# Reading a minibinder interface, mutation by mutation

The starting design was a helical minibinder of 83 residues, set against a DUF5133 domain-containing protein from Streptomyces. All structures and effects on binding described here were computed by a predictive model, not measured.

Target sequence: MLTPSPDVMRTLLARYNELQLRHSQDSDYELQRSLEDVTYTLCVSTGTRTVHDALLAADSILRKAASEEEAAAGIPVQRMTGARPAIPKPRTL

Starting binder: SIVRMALKELRKALKQIRKDVKEAKSVADLERVLQMATNAILLAMATLSAATKEDDKREAQSILDQLLAIYERLVRTIFLMNN

Co-folded model of the target and the binder:
Amino acid sequence: MLTPSPDVMRTLLARYNELQLRHSQDSDYELQRSLEDVTYTLCVSTGTRTVHDALLAADSILRKAASEEEAAAGIPVQRMTGARPAIPKPRTL
Amino acid sequence: SIVRMALKELRKALKQIRKDVKEAKSVADLERVLQMATNAILLAMATLSAATKEDDKREAQSILDQLLAIYERLVRTIFLMNN
Repeated sequence: MLTPSPDVMRTLLARYNELQLRHSQDSDYELQRSLEDVTYTLCVSTGTRTVHDALLAADSILRKAASEEEAAAGIPVQRMTGARPAIPKPRTL
Repeated sequence: SIVRMALKELRKALKQIRKDVKEAKSVADLERVLQMATNAILLAMATLSAATKEDDKREAQSILDQLLAIYERLVRTIFLMNN
């Protein structure tokens, strides 16, 4: 399976979003080709058959990677107490 | 500058990647080139982020776009060869 790193996956998603927006505004042959290529890449990279499923799978992969990076960095589980703190608890820290 | 050095390395990498794609004869060759493209994409992203001059930003973005197109074609080719 040709699974890219999270950074490359993010770049592929950004490219898809850019091309999709441009395609919706003005569709030409080269733009359609580029959109098809990135769509195919996302499907292969996530093991899915449609761009819709690829986008959901990529999002899940990236959320999981971000959560793991936070855990490895020792970031506290809950910065706020859960009450609606509009103001950070200054330690004065 | 560090950005100009990175752009020089990116131009070299892009040229070598294109050459290696043309000369690839096996899935293993293509996978090696895919890794080279991956590394170059990461450098291009970092270079784009660090660039302050518009000409440097434009070149870094242009190289990144070209590398992504190659990457996507490599993925397609490798997948089709394996299936």

The binder leaned on the target mainly through its third helix. Along it, Leu68, Tyr71 and Glu72 met a patch including target Thr11, Leu12, Arg15 and Thr41, while binder Val75, Arg76, Ile78 and Phe79 continued the interface over target Leu2, Tyr40 and Val44. From the binder's second helix, Met45 reached target Thr11.

Each mutant below was compared with its parent, the best design up to that point.

## 1. F79H

Binder Phe79, late in helix 3, rested on target Val44. Under F79H, predicted affinity went up, and this mutant became the parent. His79 kept Val44 and added target Tyr40, suggesting that a smaller, polar ring suited the tyrosine's neighborhood.

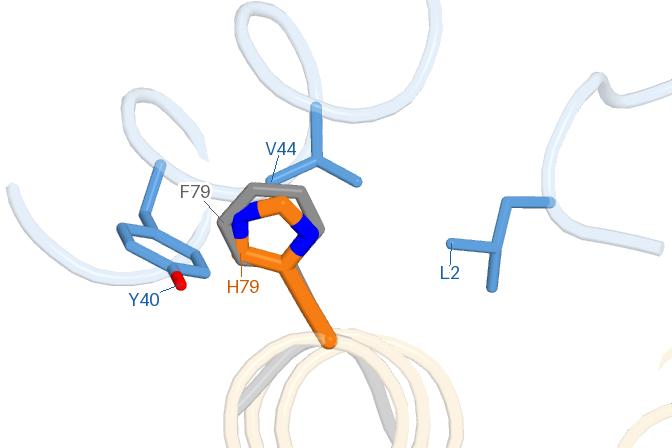
F79H beside target Leu2, Tyr40 and Val44, with the old side chain gray, the new one orange and target residues blue. Each close-up shows one of several predicted models, with close polar atoms joined by dashes; a bond that most other predictions lack is treated as absent in the text.

## 2. M45I and E72P

In the parent, Met45 touched target Asp7 and Thr11. Binder Glu72 formed a salt bridge with target Arg15 and lay against Val38, Thr41 and the like-charged Asp37. With both mutations, the modelled complex seemed more loosely bound, so the parent stayed.

Ile45 kept only Asp7. Pro72 lost Arg15, though its backbone hydrogen-bonded to Thr41, and binder Tyr71 and Val75 let go of target Thr41 and Val44, respectively. Proline may have distorted the helix.

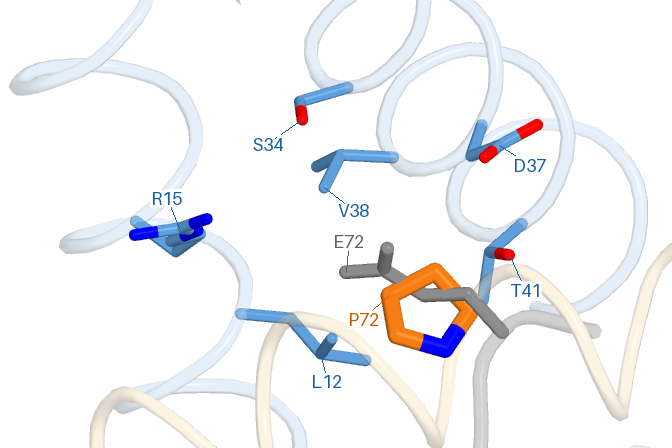
E72P with target Leu12, Arg15, Ser34, Asp37, Val38 and Thr41.

## 3. L68N

Binder Leu68 nestled against target Thr11 and Arg15. The prediction flagged L68N as probably far looser than the parent. The model could not place this mutant reliably. A polar amide was likely a poor substitute for leucine against the nonpolar parts of those side chains.

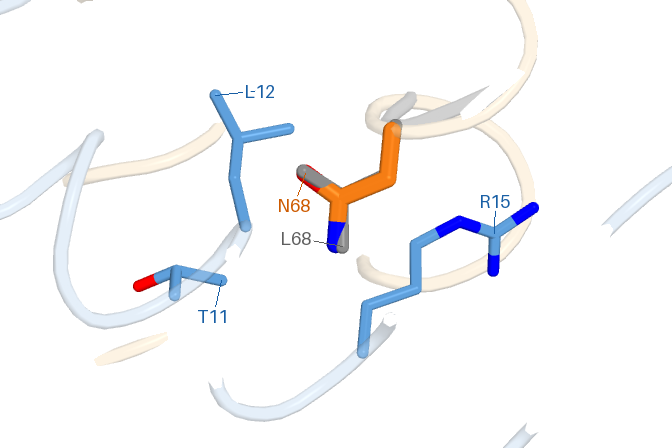
L68N overlaid on the parent's pose, with target Thr11, Leu12 and Arg15.

## 4. M45I and E72D

This pair replaced binder Met45, next to target Asp7 and Thr11, and shortened the acid that paired with target Arg15. Under these mutations, computed affinity fell sharply.

The binder shifted, with Ile45 touching only Thr11. Asp72 hydrogen-bonded to target Thr41 and stayed against Asp37 without reaching Arg15. An uncompensated negative charge beside another may have been costly, although the two mutations were not separated.

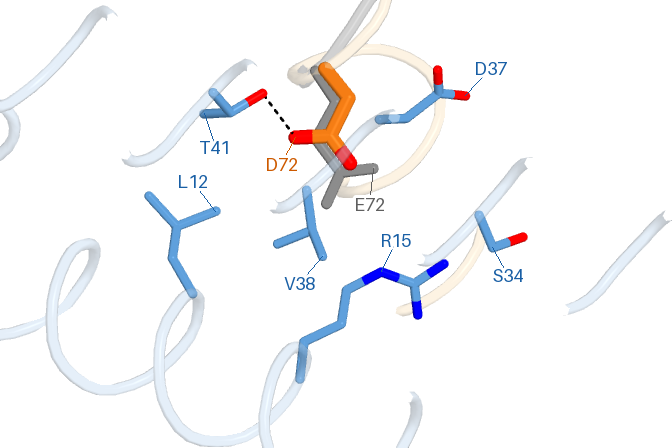
E72D among target Leu12, Arg15, Ser34, Asp37, Val38 and Thr41.

## 5. E72P

Here binder Glu72, the partner of target Arg15, changed alone. With E72P, the predicted complex seemed much more loosely bound.

Pro72 again met target Asp37, Val38 and Thr41, and binder Tyr71 and Val75 lost the same contacts as in mutant 2, consistent with a disturbed helix. That mutant's drop was milder, so M45I apparently softened the effect of proline.

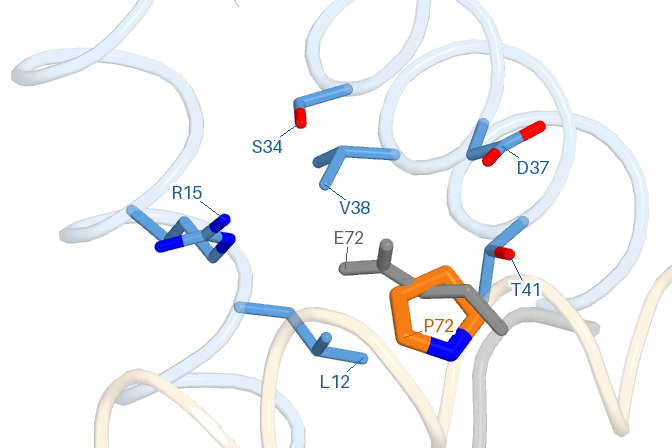
E72P near target Leu12, Arg15, Ser34, Asp37, Val38 and Thr41.

## 6. E72K

This mutation reversed the charge of binder Glu72, which sat between target Arg15 and Asp37. E72K was flagged as probably far looser than the parent, and no dependable binding arrangement emerged. Lysine's long, positive side chain may have crowded or repelled Arg15.

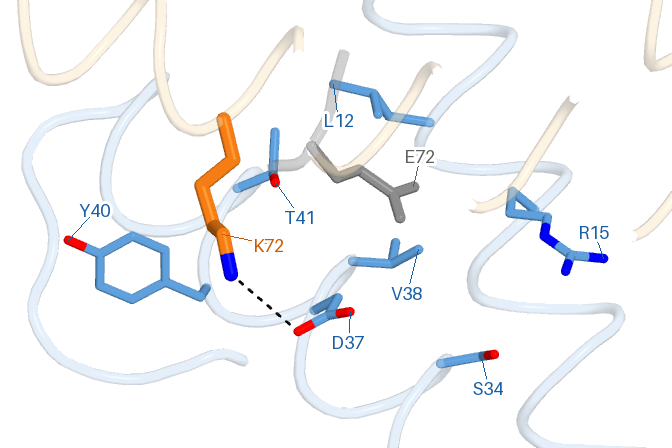
E72K with target Leu12, Arg15, Ser34, Asp37, Val38, Tyr40 and Thr41.

## 7. Q35I and E72W

Binder Gln35, on helix 2, had no lasting contact with the target, whereas Glu72 was surrounded by target Arg15, Asp37, Val38 and Thr41. Under Q35I and E72W, expected affinity dropped steeply, and the binder's position became uncertain. Tryptophan was plausibly too bulky, though Q35I could have contributed.

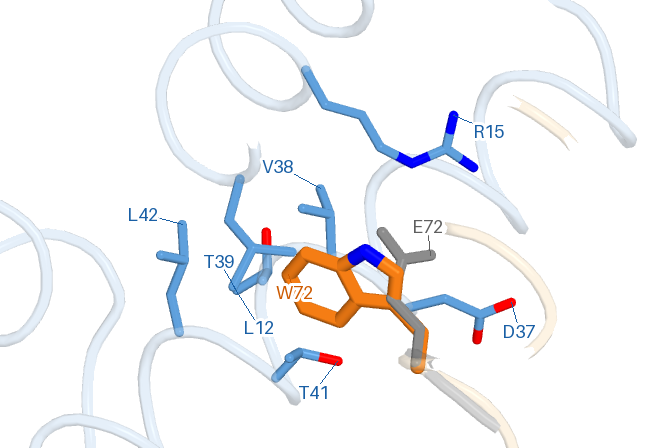
E72W superimposed on the parent's pose, with target Leu12, Arg15, Asp37, Val38, Thr39, Thr41 and Leu42.

## 8. Y71N and R76I

Binder Tyr71 covered target Val8, Leu12 and Thr41, and binder Arg76 lay against target Tyr40. With Y71N and R76I, the computed complex seemed far more loosely bound. It had no trustworthy geometry. Removing an aromatic ring from a largely hydrophobic patch could explain this, but either mutation might have been responsible.

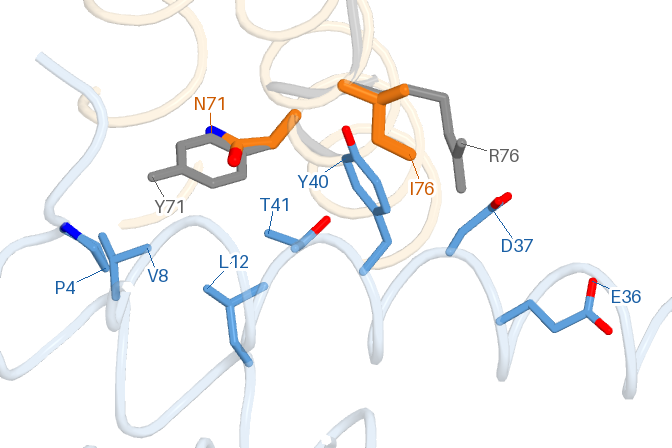
Y71N and R76I overlaid on the parent's pose, with target Pro4, Val8, Leu12, Glu36, Asp37, Tyr40 and Thr41.

## 9. L64T

Binder Leu64, on helix 3, only grazed target Thr11. The model marked L64T as probably looser than the parent. Thr64 made no consistent target contact, and binder Met45 lost target Asp7. The leucine may have helped position its neighbors.

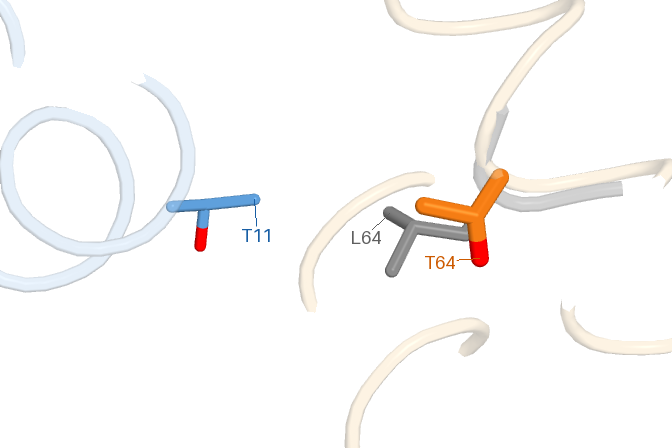
L64T beside target Thr11.

## 10. L68H

Histidine replaced binder Leu68, which sat against target Thr11 and Arg15. Under L68H, predicted affinity went down a long way, and the model found no convincing placement. Two differently shaped polar residues had now fared alike, pointing to a need for hydrophobic packing here.

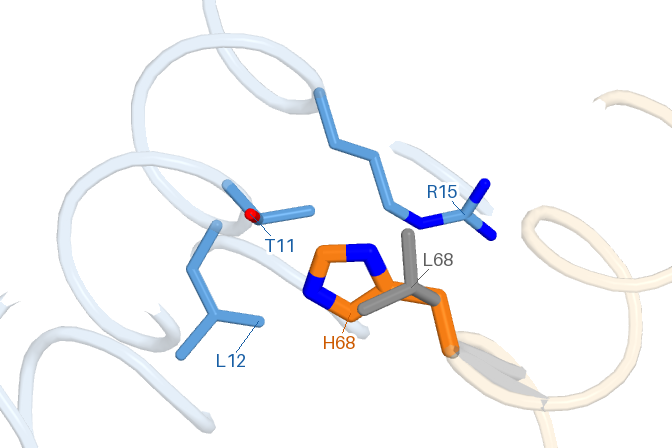
L68H laid onto the parent's pose, with target Thr11, Leu12 and Arg15.

## 11. T38Y and A69S

Binder Thr38, on helix 2, brushed target Val8, while Ala69, on helix 3, skimmed target Arg15. With T38Y and A69S, the modelled complex seemed more tightly bound. Both joined F79H in the new parent.

Tyr38 spread over target Leu2, Pro4 and Val8 and hydrogen-bonded to the backbone and side chain of Ser5. Ser69 still hardly met Arg15. Elsewhere, binder Met45, Glu72 and Arg73 gained target Val8, Leu12 and Arg33, respectively, while binder Tyr71 lost its packing on the target. The new tyrosine's reach into the target's N-terminal loop seemed the likelier cause, but neither mutation was tried alone.

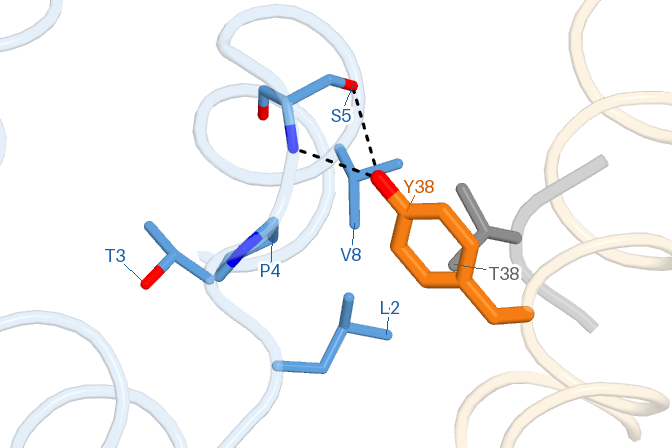
T38Y with target Leu2, Thr3, Pro4, Ser5 and Val8.

## 12. R76Y

In the new parent, Arg76 formed salt bridges with target Glu36 and Asp37, rested on Tyr40 and lay near the like-charged Arg33. R76Y was flagged as probably looser than this parent.

Tyr76 kept only Tyr40, which binder Leu80 no longer touched. Aromatic packing apparently could not replace a positive charge facing the acidic patch.

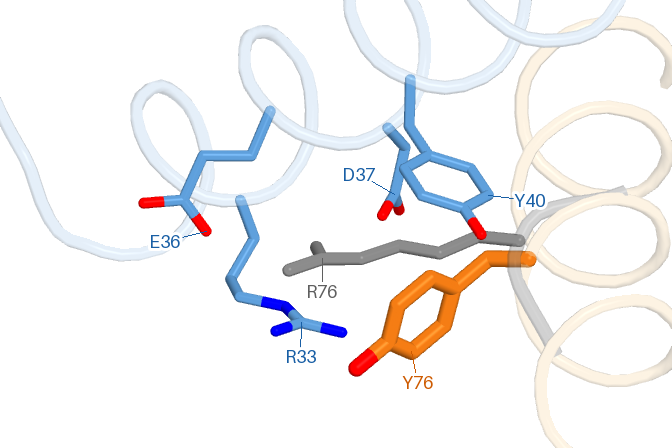
R76Y beside target Arg33, Glu36, Asp37 and Tyr40.

## 13. R73Q and V75T

Binder Arg73 paired with target Asp37 and pressed against Arg33, while binder Val75 sat on target Thr41 and Val44. Under R73Q and V75T, computed affinity fell heavily.

Gln73 lost the salt bridge and scarcely reached Asp37, and binder Leu80 left target Tyr40. Thr75 kept valine's contacts but put a hydroxyl where a methyl had been. The missing charge, the added polarity or both could have mattered.

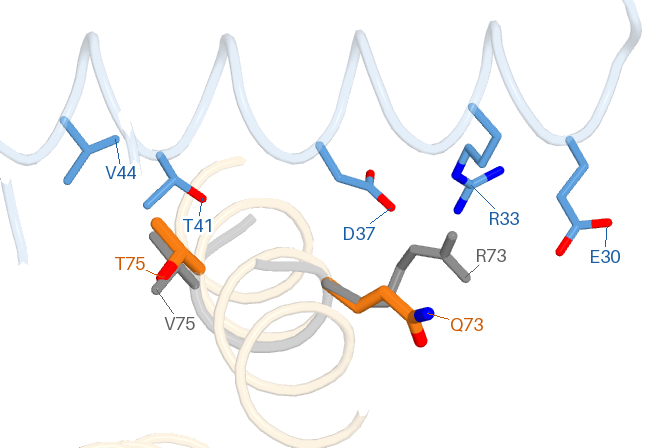
V75T and R73Q with target Glu30, Arg33, Asp37, Thr41 and Val44.

## 14. L42E and E72L

Binder Leu42, on helix 2, lightly touched target Val8. Binder Glu72 now contacted target Leu12 as well as Arg15, Asp37, Val38 and Thr41. With L42E and E72L, the predicted complex seemed much more loosely bound.

Glu42 only skirted target Ser5 and Val8, and Leu72 gave up Leu12 and Arg15. Binder Leu68, Val75 and Leu80 lost contacts too, suggesting a poorer fit along helix 3 that could not be pinned on either mutation.

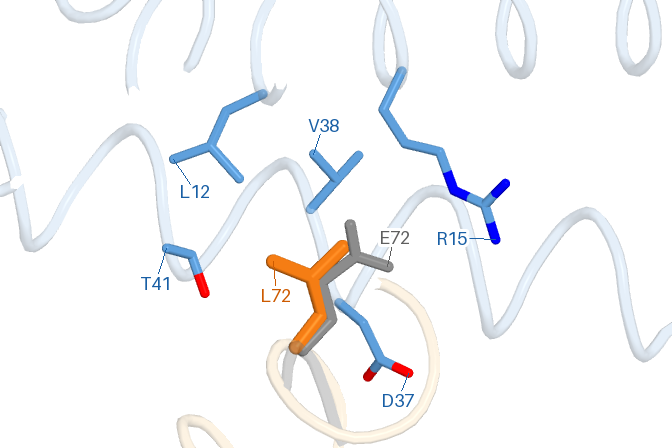
E72L with the parent laid onto the new pose, showing target Leu12, Arg15, Asp37, Val38 and Thr41.

## 15. L68A and R76P

Binder Leu68 leaned on target Thr11 and Arg15, and binder Arg76 engaged target Glu36, Asp37 and Tyr40. The prediction marked this pair as probably far looser than the parent, with no reliable docking position. Alanine likely left a gap, while proline removed a charge and may have bent the helix. Their separate costs remained unknown.

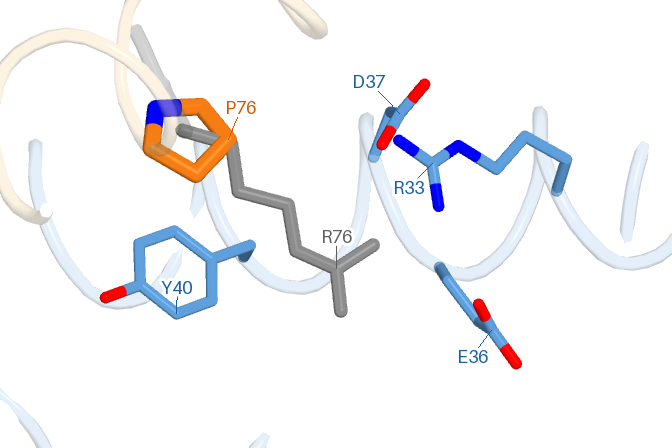
R76P overlaid on the parent's pose, with target Arg33, Glu36, Asp37 and Tyr40.

## 16. E72T

Small, neutral threonine replaced binder Glu72, which bridged to target Arg15 from beside Asp37. Under E72T, predicted affinity went up, and the mutation was kept.

Thr72 lost target Leu12 and Arg15 but stayed against Asp37, Val38 and Thr41, with its backbone hydrogen-bonded to Thr41. The salt bridge was therefore dispensable in this parent. Threonine may have relieved repulsion from Asp37 without the bulk of leucine, lysine or tryptophan, or the backbone strain of proline.

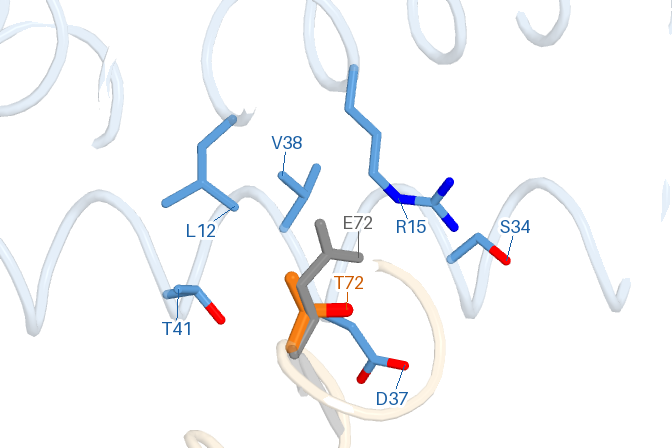
E72T among target Leu12, Arg15, Ser34, Asp37, Val38 and Thr41.

## What this target wants

The best design carried T38Y, A69S, E72T and F79H. It was predicted to bind far better than the start, with a confidently modelled interface.

Final binder: SIVRMALKELRKALKQIRKDVKEAKSVADLERVLQMAYNAILLAMATLSAATKEDDKREAQSILDQLLSIYTRLVRTIHLMNN

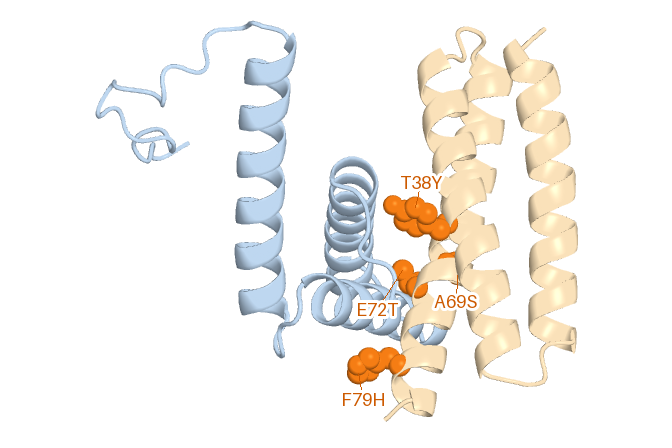
The whole final complex, with the target pale blue, the binder pale orange and side chains that differ from the start as orange spheres.

The predictions favored a binder whose third helix carried most of the interface. That meant hydrophobic Leu68 against target Thr11 and Arg15, compact and neutral Thr72 beside target Asp37, and Val75 on target Thr41 and Val44. Binder Arg73 and Arg76 supplied positive charge to the acidic patch of target Glu36 and Asp37, and binder His79 offered a polar ring that hydrogen-bonded to target Tyr40. On helix 2, the favored design had a large, hydrogen-bonding aromatic, Tyr38, reaching the target's N-terminal loop.

The predictions disfavored polar residues at binder position 68, threonine at 64, proline or lysine at 72, and loss of the arginine at 76. Paired mutations also argued, less directly, against aspartate or large hydrophobic residues at 72, and against trading Tyr71, Arg73 or Val75 for neutral polar side chains.